# Side-chain replacements in a minibinder against a bacterial RidA family protein

The site on this bacterial RidA family protein posed two chemical problems at once. Its strands and loops presented backbone groups in need of hydrogen-bond partners, while its aliphatic and aromatic side chains, interspersed with charged ones, offered an uneven surface to cover. The starting 78-residue minibinder met the site with one strand and two helices.

Target sequence: MNQPKFFVTPGYGEYMLNELHYSQAVKIGDRVETSGQGGWDDDLQIPESLADEIAQAFRNVERTLATAGASWEDVVHINSYHVGGLPPEVNEVMVKLYSLRLENRLFEHSSAINGTI

Starting binder sequence: GKKLFFLMMELEVTSDDGNNEGLMTEEEFLAPVRVARAYAKARAKAVGGYTPEDIDEAVREMAALLRAQLEKSRRLLQ

Here is the predicted structure of the unmutated complex.
């Protein structure tokens, strides 16, 4: 019987729980899922550079997975949501950061871009 | 309108559900519009030059993307 366990990332996760009423991760058996992680800091401030924002999102993913006892090496599926599209400079940063974290593993990547099929 | 660009990532870790390929389920469905609005506002403040309508459009775009993903997850659970 696998009851869900919920996890709150220290810092911004407490704000999200208290003000937006959701947890950052859930574990059911061996399965872990995270809510959407963005490039915010613990005060919900965003780096001015888009590349820095993306790198911070990857760090926030790592922090959030760690609360549930997981890491990037355990990831099997990623949904990424790119509001405004996926311009080349964003794509280059994404590819670089994925290669550093995921090595040669295949995973499903859903690029959610409005107006793109 | 002027397009806002931002990224949100959802991840799944598992080895025991080979036929469960979608990440987002209804019980994982959060208040995504509120999160998207807070993020869009913070991003717009950091960059500048955005109107309230630009923020509203970005939020609607994120909501539509999340709804599409949730619908995919519902089909995978059936």
């Amino acid at each position: 019987m696998n009851q869900p366990k919920f996890f709150v990332t220290p810092g911004y996760g407490e704000y999200m729980l208290n003000e937006l009423h959701y947890s950052q991760a859930v574990k059911i058996g061996d399965r872990v899922e995270t809510s959407g992680q963005g490039g915010w800091d613990d005060d919900l401030q965003i780096p001015e550079s888009l590349a820095d924002e993306i790198a911070q999102a990857f760090r926030n993913v790592e922090r959030t997975l760690a609360t549930a006892g997981a890491s990037w090496e355990d990831v099997v599926h990623i949904n990424s949501y790119h509001v405004g599209g996926l311009p080349p400079e964003v794509n280059e940063v994404m590819v670089k950061l994925y290669s550093l974290r995921l090595e040669n593993r295949l995973f499903e990547h859903s690029s959610a871009i409005n107006g793109t099929i | 309108g002027k397009k806002l660009f931002f990224l949100m990532m959802e991840l799944e870790v598992t080895s025991d559900d080979g036929n469960n390929e979608g990440l987002m389920t209804e019980e994982e469905f959060l208040a995504p519009v509120r999160v998207a609005r807070a993020y869009a506002k913070a991003r717009a403040k950091a960059v500048g030059g955005y109107t309230p309508e630009d923020i509203d459009e970005a939020v609607r775009e994120m909501a539509a993307l999340l709804r599409a993903q949730l619908e995919k997850s519902r089909r995978l659970l059936q």

All structures and changes in binding described here came from computation, and none from measurement. Each step was built on the running best, initially the starting design, and compared with it.

Step 1. With N20G, affinity for the target was predicted to stay put. Binder Asn20, in a loop, had only grazed target Arg31, and glycine made no lasting contact, so there was apparently little to lose. The starting design remained the running best.

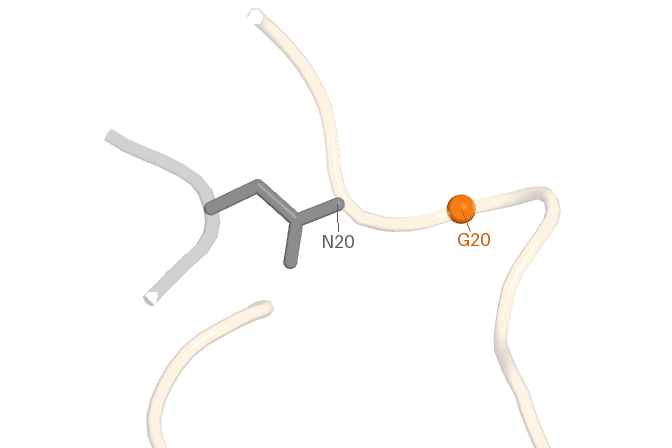
N20G, with the old binder laid onto the new pose, the old side chain gray and the new residue orange; target residues, blue in close-ups, were too distant to be drawn here. Here and below, any dashes link polar atoms that lie close in one sampled model; a bond that most other predictions lack is treated as absent in the text.

Step 2. F6L with A38W, versus the running best, gave stronger predicted binding. In the binder's first helix, Ala38 had made no lasting contact, whereas Trp38 lay against target Tyr15, Met16, Leu20, Trp40 and Leu44. On the binder strand, Leu6 kept the backbone hydrogen bond and packing that Phe6 had made with target Val83, while binder Phe5 shifted from target Gly84 and Pro87 to Glu53, Ile54 and Val90. Covering a hydrophobic patch with the large indole ring was a plausible source of the gain, although neither replacement was tested alone. Both were carried forward.

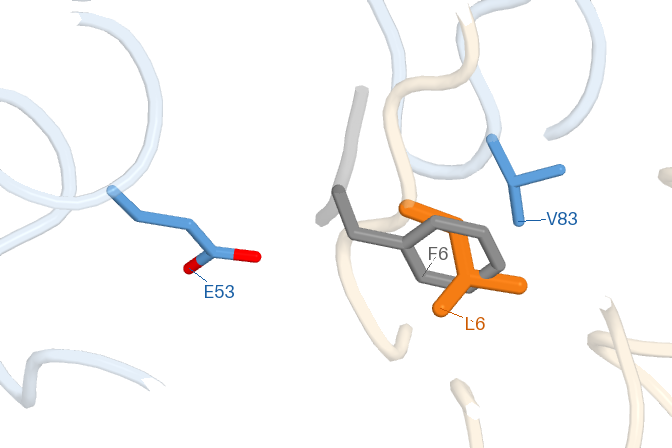
F6L, with target Glu53 and Val83.

Step 3. With E12A and G22F in place, the modelled binder engaged the target about as well as the running best. On the strand, Ala12 kept the backbone bonds to target Val76 and His77, but gave up both the salt bridge to target Arg31 and the like-charge approach to target Glu33. Binder Phe22 rested on that same Glu33, which the loop glycine had only brushed. Losses and gains may have cancelled, and neither replacement was kept.

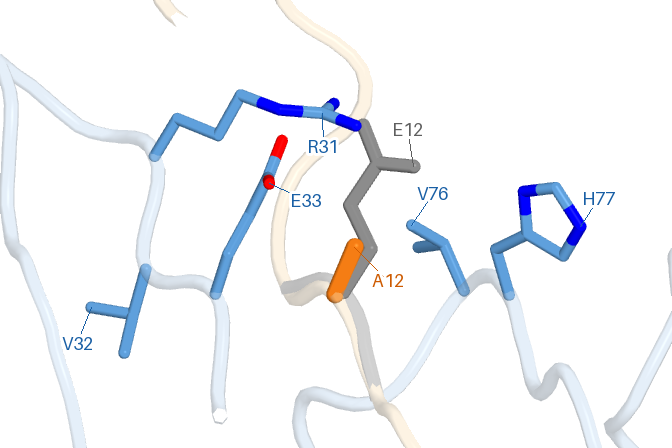
E12A, with target Arg31, Val32, Glu33, Val76 and His77.

Step 4. When E28A was introduced, binding was expected to stay about the same. Binder Glu28, in the first helix, had made marginal contact with target Tyr22, and alanine had no steady partner. The side chain seemed to contribute little on balance, and the running best was unchanged.

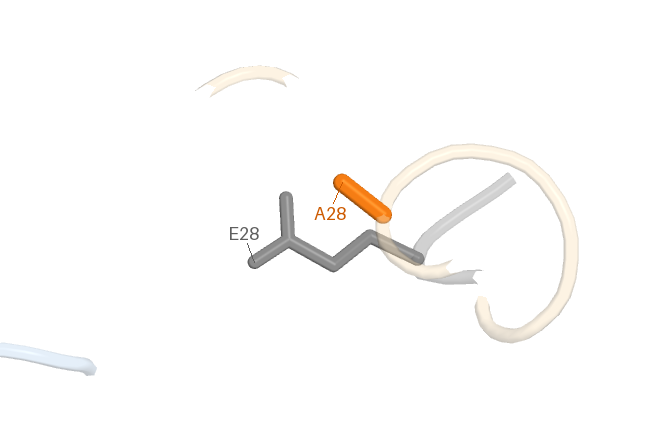
E28A, with no target residue near enough to be drawn.

Step 5. For A31L with V35E, the computed call was worse binding. Both positions lay in the binder's first helix, where Leu31 touched target Tyr22 as alanine had. Binder Val35 had sat against target Tyr22 and Trp40; glutamate lost Trp40, contacted Leu20 and Tyr22, and hydrogen-bonded to the latter. The cost of placing a carboxylate among nonpolar groups may have outweighed that bond, though the bulkier leucine could also have contributed. The pair was dropped.

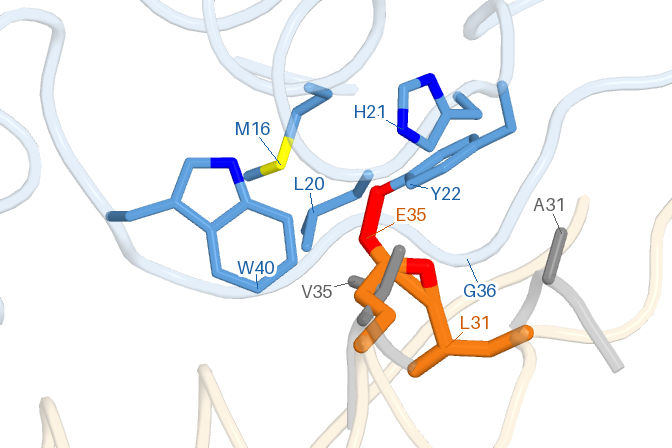
V35E and A31L, with target residues including Leu20, Tyr22 and Trp40.

Step 6. The variant carrying E10D and Y39F was predicted to bind far less tightly than the running best. Binder Glu10, on the strand, had paired with the backbone of target Asn79 and hydrogen-bonded to target Tyr81. Binder Tyr39, in the first helix, had contacted target Trp40 and Ile46 and hydrogen-bonded to Glu53. The variant could not be placed reliably, so its contacts were unknown. Shortening the acid and removing the hydroxyl might each have broken a hydrogen bond, and both replacements were discarded.

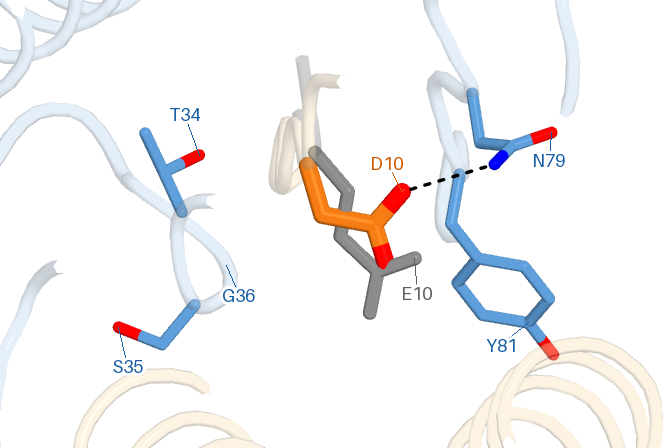
E10D, with target Thr34, Ser35, Gly36, Asn79 and Tyr81.

Step 7. In the case of A64Y, predicted affinity held level. Neither alanine nor tyrosine at this position in the binder's second helix made a persistent contact with the target, so the added ring apparently went unused. It was not retained.

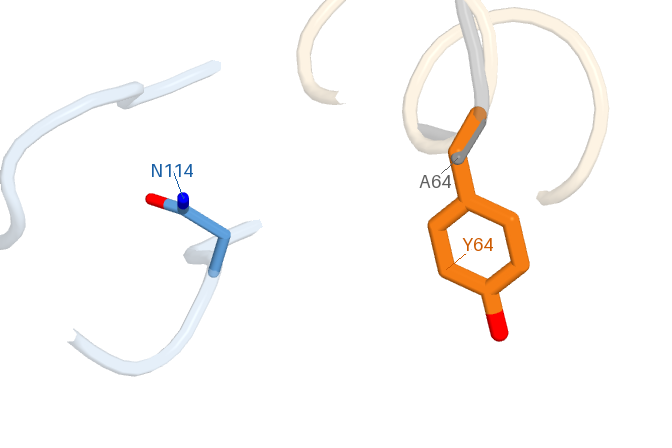
A64Y, with target Asn114.

Step 8. Against the running best, E10Q with W38F was computed to bind more weakly. Binder Gln10 preserved the hydrogen bonds to target Asn79 and Tyr81 but lost the packing against Tyr81. Binder Phe38 still reached target Met16, Trp40 and Leu44, but no longer Tyr15 or Leu20. Reduced packing at either position could have accounted for the decline, and neither replacement was kept.

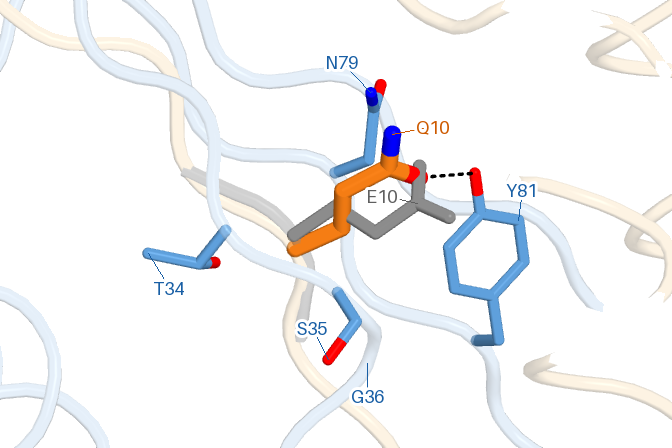
E10Q, with target Thr34, Ser35, Gly36, Asn79 and Tyr81.

Step 9. With L65P in place, the target was predicted to be engaged less well than by the running best. Binder Leu65, in the second helix, had contacted target Tyr81, Ala112, Ile113 and Asn114, of which proline reached only Ala112. Proline also lacks the amide hydrogen used in helical hydrogen bonding, so backbone strain may have compounded the lost packing. Leucine was retained.

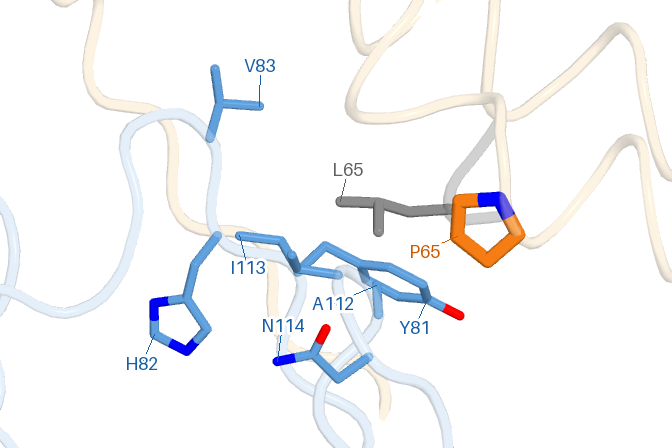
L65P, with target residues including Tyr81, Ala112, Ile113 and Asn114.

Step 10. When L11A and E12V were introduced into the binder strand, predicted binding improved greatly. Both positions kept their backbone hydrogen bonds. Binder Leu11 had contacted target Val61, Trp72, Val75 and Ile78, whereas alanine touched target Leu65 and Val75. Binder Val12 lay against target Glu33 and His77, without glutamate's salt bridge to Arg31 or its like charge near Glu33. Valine suits a strand, and alanine may have eased crowding, but their shares could not be separated. Removing the charge was probably not the whole explanation, since the E12A variant in step 3 had shown no gain. This design became the running best.

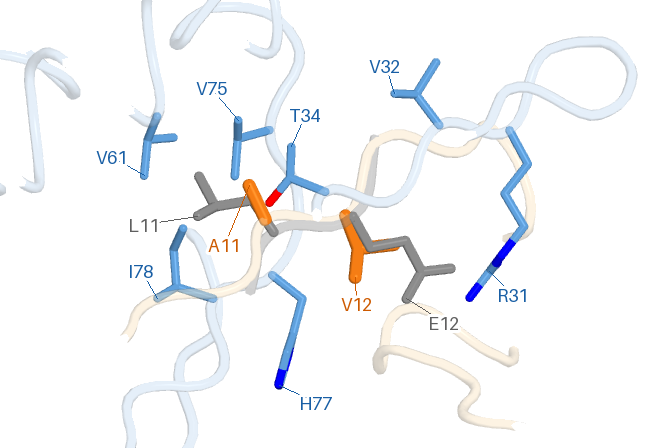
L11A and E12V, with target residues including Arg31, Val61, Val75, His77 and Ile78.

Step 11. For L66P, the computed call was far worse binding. Binder Leu66 had rested against target Tyr81, which proline scarcely reached. One diminished contact seemed too little for so large a loss, suggesting that proline also disturbed the binder's second helix. The replacement was rejected.

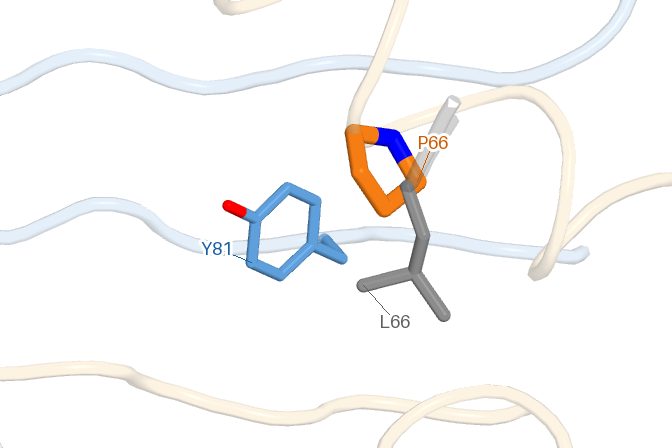
L66P, with target Tyr81.

Step 12. The variant with L6H and R34M was expected to bind much less tightly than the running best. Binder Leu6 had paired with and leaned against target Val83, and binder Arg34, in the first helix, had hydrogen-bonded to the backbone of target Leu20 and His21. No dependable model of the new complex emerged. A polar ring beside valine and the loss of arginine's hydrogen-bond donors were both possible causes, and neither replacement was carried forward.

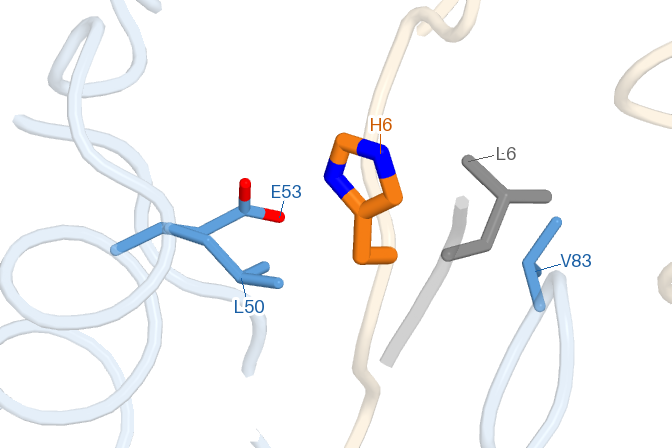
L6H, with target Leu50, Glu53 and Val83.

Step 13. With E10F and G22P, affinity was predicted to increase. Binder Phe10 kept the backbone bond to target Asn79 and, although it could not repeat glutamate's hydrogen bond to target Tyr81, it packed against that ring and against target Ser35 and Gly36. Binder Pro22, like glycine before it, only skimmed the target. Broader packing by the phenyl ring, a stiffer loop, or both may have helped. The pair joined the running best.

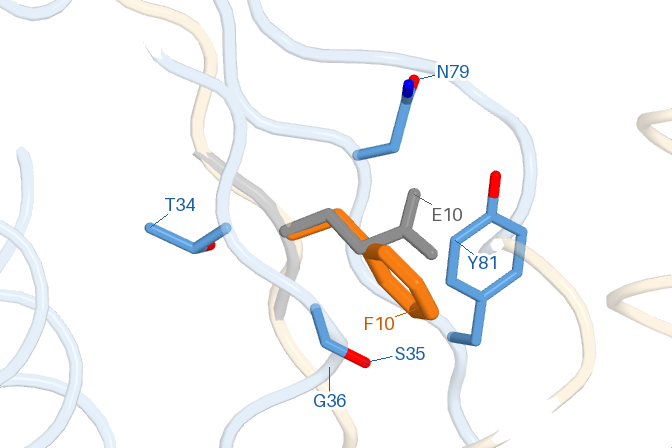
E10F, with target Thr34, Ser35, Gly36, Asn79 and Tyr81.

Step 14. P32S, versus the running best, gave stronger modelled binding. Binder Pro32 had lain against target Tyr22 and serine hardly touched it, so the local contacts did not explain the gain. Removing proline may have relaxed the first helix and the loop before it, where binder Asn19, Asn20 and Glu21 gained contacts with target Arg31, Val76 and His77, respectively, although binder Leu23 lost some. Serine was carried forward.

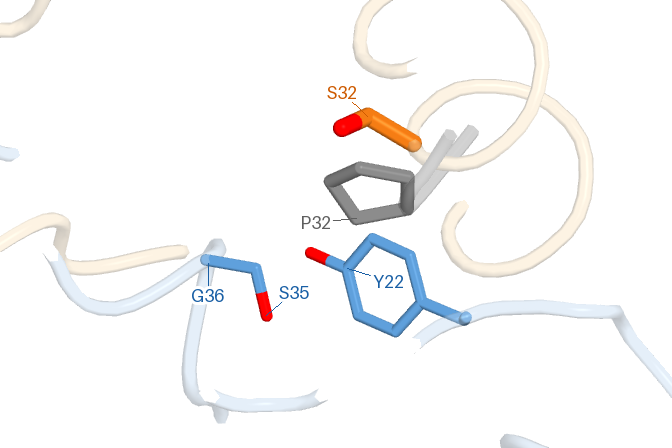
P32S, with target Tyr22, Ser35 and Gly36.

Step 15. With N19Y and L65F in place, predicted engagement of the target roughly matched the running best. Binder loop position 19 bonded to target Arg31 through its backbone, which tyrosine could also do. Binder Phe65 kept target Tyr81 and exchanged Ala112, Ile113 and Asn114 for His82, suggesting that another large hydrophobic residue could serve there. Neither replacement was adopted.

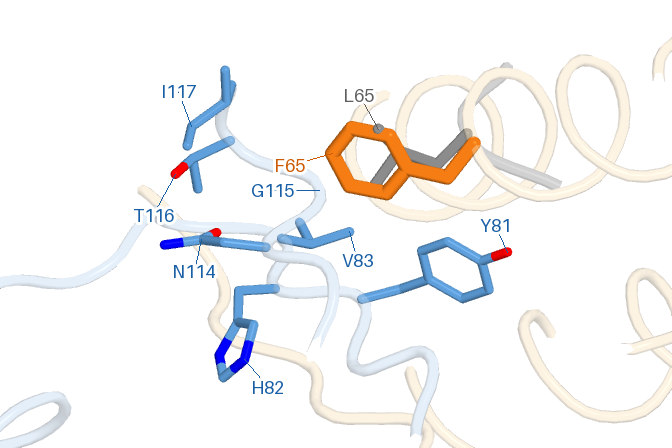
L65F, with target residues including Tyr81, His82, Val83 and Asn114.

Step 16. When L4M and A31R were introduced, computed binding stayed about the same. Binder Met4, in a loop, remained at the fringe of target Val83 and Gly84, as leucine had been. Binder Arg31 kept alanine's contact with target Tyr22 and added a hydrogen bond to the backbone of target His21. Packing lost by binder Val35 and Arg43 may have offset that bond, and the running best stood.

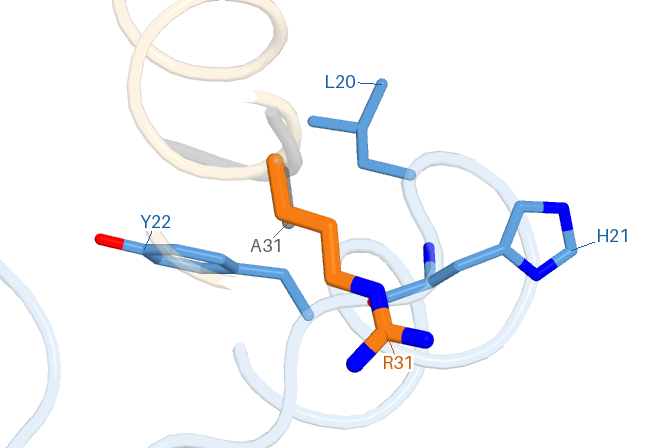
A31R, with target Leu20, His21 and Tyr22.

Step 17. For L7I with E21Y, the predicted call was no clear difference. On the binder strand, Ile7 met target Ile54, His82 and Met94 just as leucine had. In the binder loop, Tyr21 kept the backbone bond to target Arg31 and traded contact with target His77 for packing and a hydrogen bond at Asn79. These appeared to be even exchanges, and neither was kept.

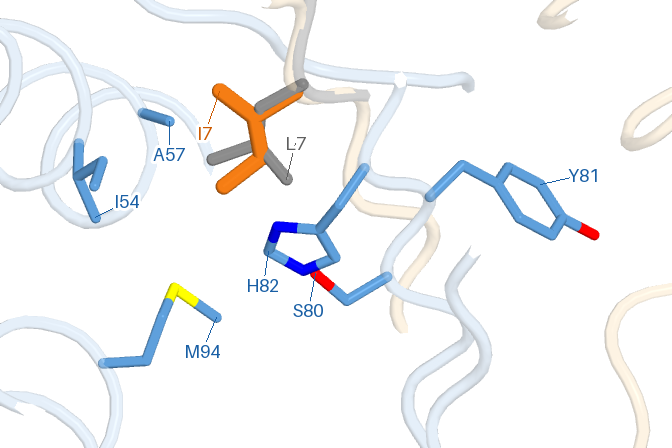
L7I, with target residues including Ile54, His82 and Met94.

The best design overall was that of step 14, which carried F6L, E10F, L11A, E12V, G22P, P32S and A38W. It was predicted to bind far better than the starting design, and its interface was modelled with confidence.

Final binder sequence: GKKLFLLMMFAVVTSDDGNNEPLMTEEEFLASVRVARWYAKARAKAVGGYTPEDIDEAVREMAALLRAQLEKSRRLLQ

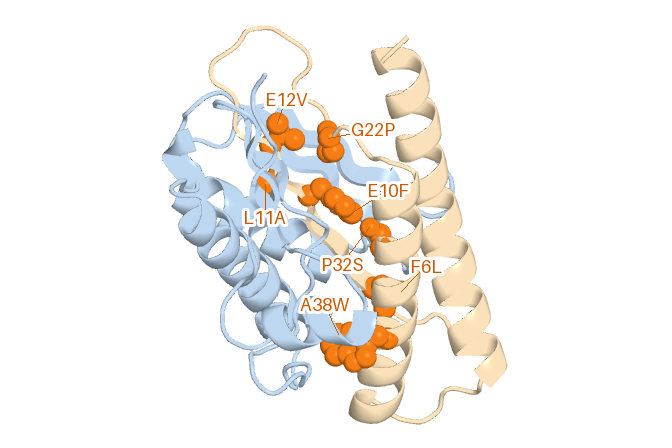
The whole final complex, with the target pale blue, the binder pale orange and the side chains that differ from the start as orange spheres.

Taken together, the predictions favored a binder whose strand, from position 6 to 13, hydrogen-bonded to the target backbone on both sides and carried nonpolar side chains. Leucine suited binder position 6, and leucine or isoleucine position 7. Phenylalanine at 10 lay against target Tyr81, followed by a small alanine at 11 and an uncharged valine at 12 beside target Glu33. These preferences came from paired replacements, so their individual weights remained uncertain.

In the binder's first helix, the predictions favored tryptophan at 38 and valine at 35 over the hydrophobic patch around target Trp40, tyrosine at 39 within hydrogen-bonding reach of target Glu53, and serine rather than proline at 32. The second helix fared best with large hydrophobic residues at 65 and 66 against target Tyr81. Proline in these helices was the clearest thing to avoid, although it was accommodated in the loop at 22. With less certainty about which replacement was responsible, the predictions also disfavored binders with histidine at 6, aspartate or glutamine at 10, methionine at 34, a carboxylate at 35, a smaller ring at 38 or no hydroxyl at 39.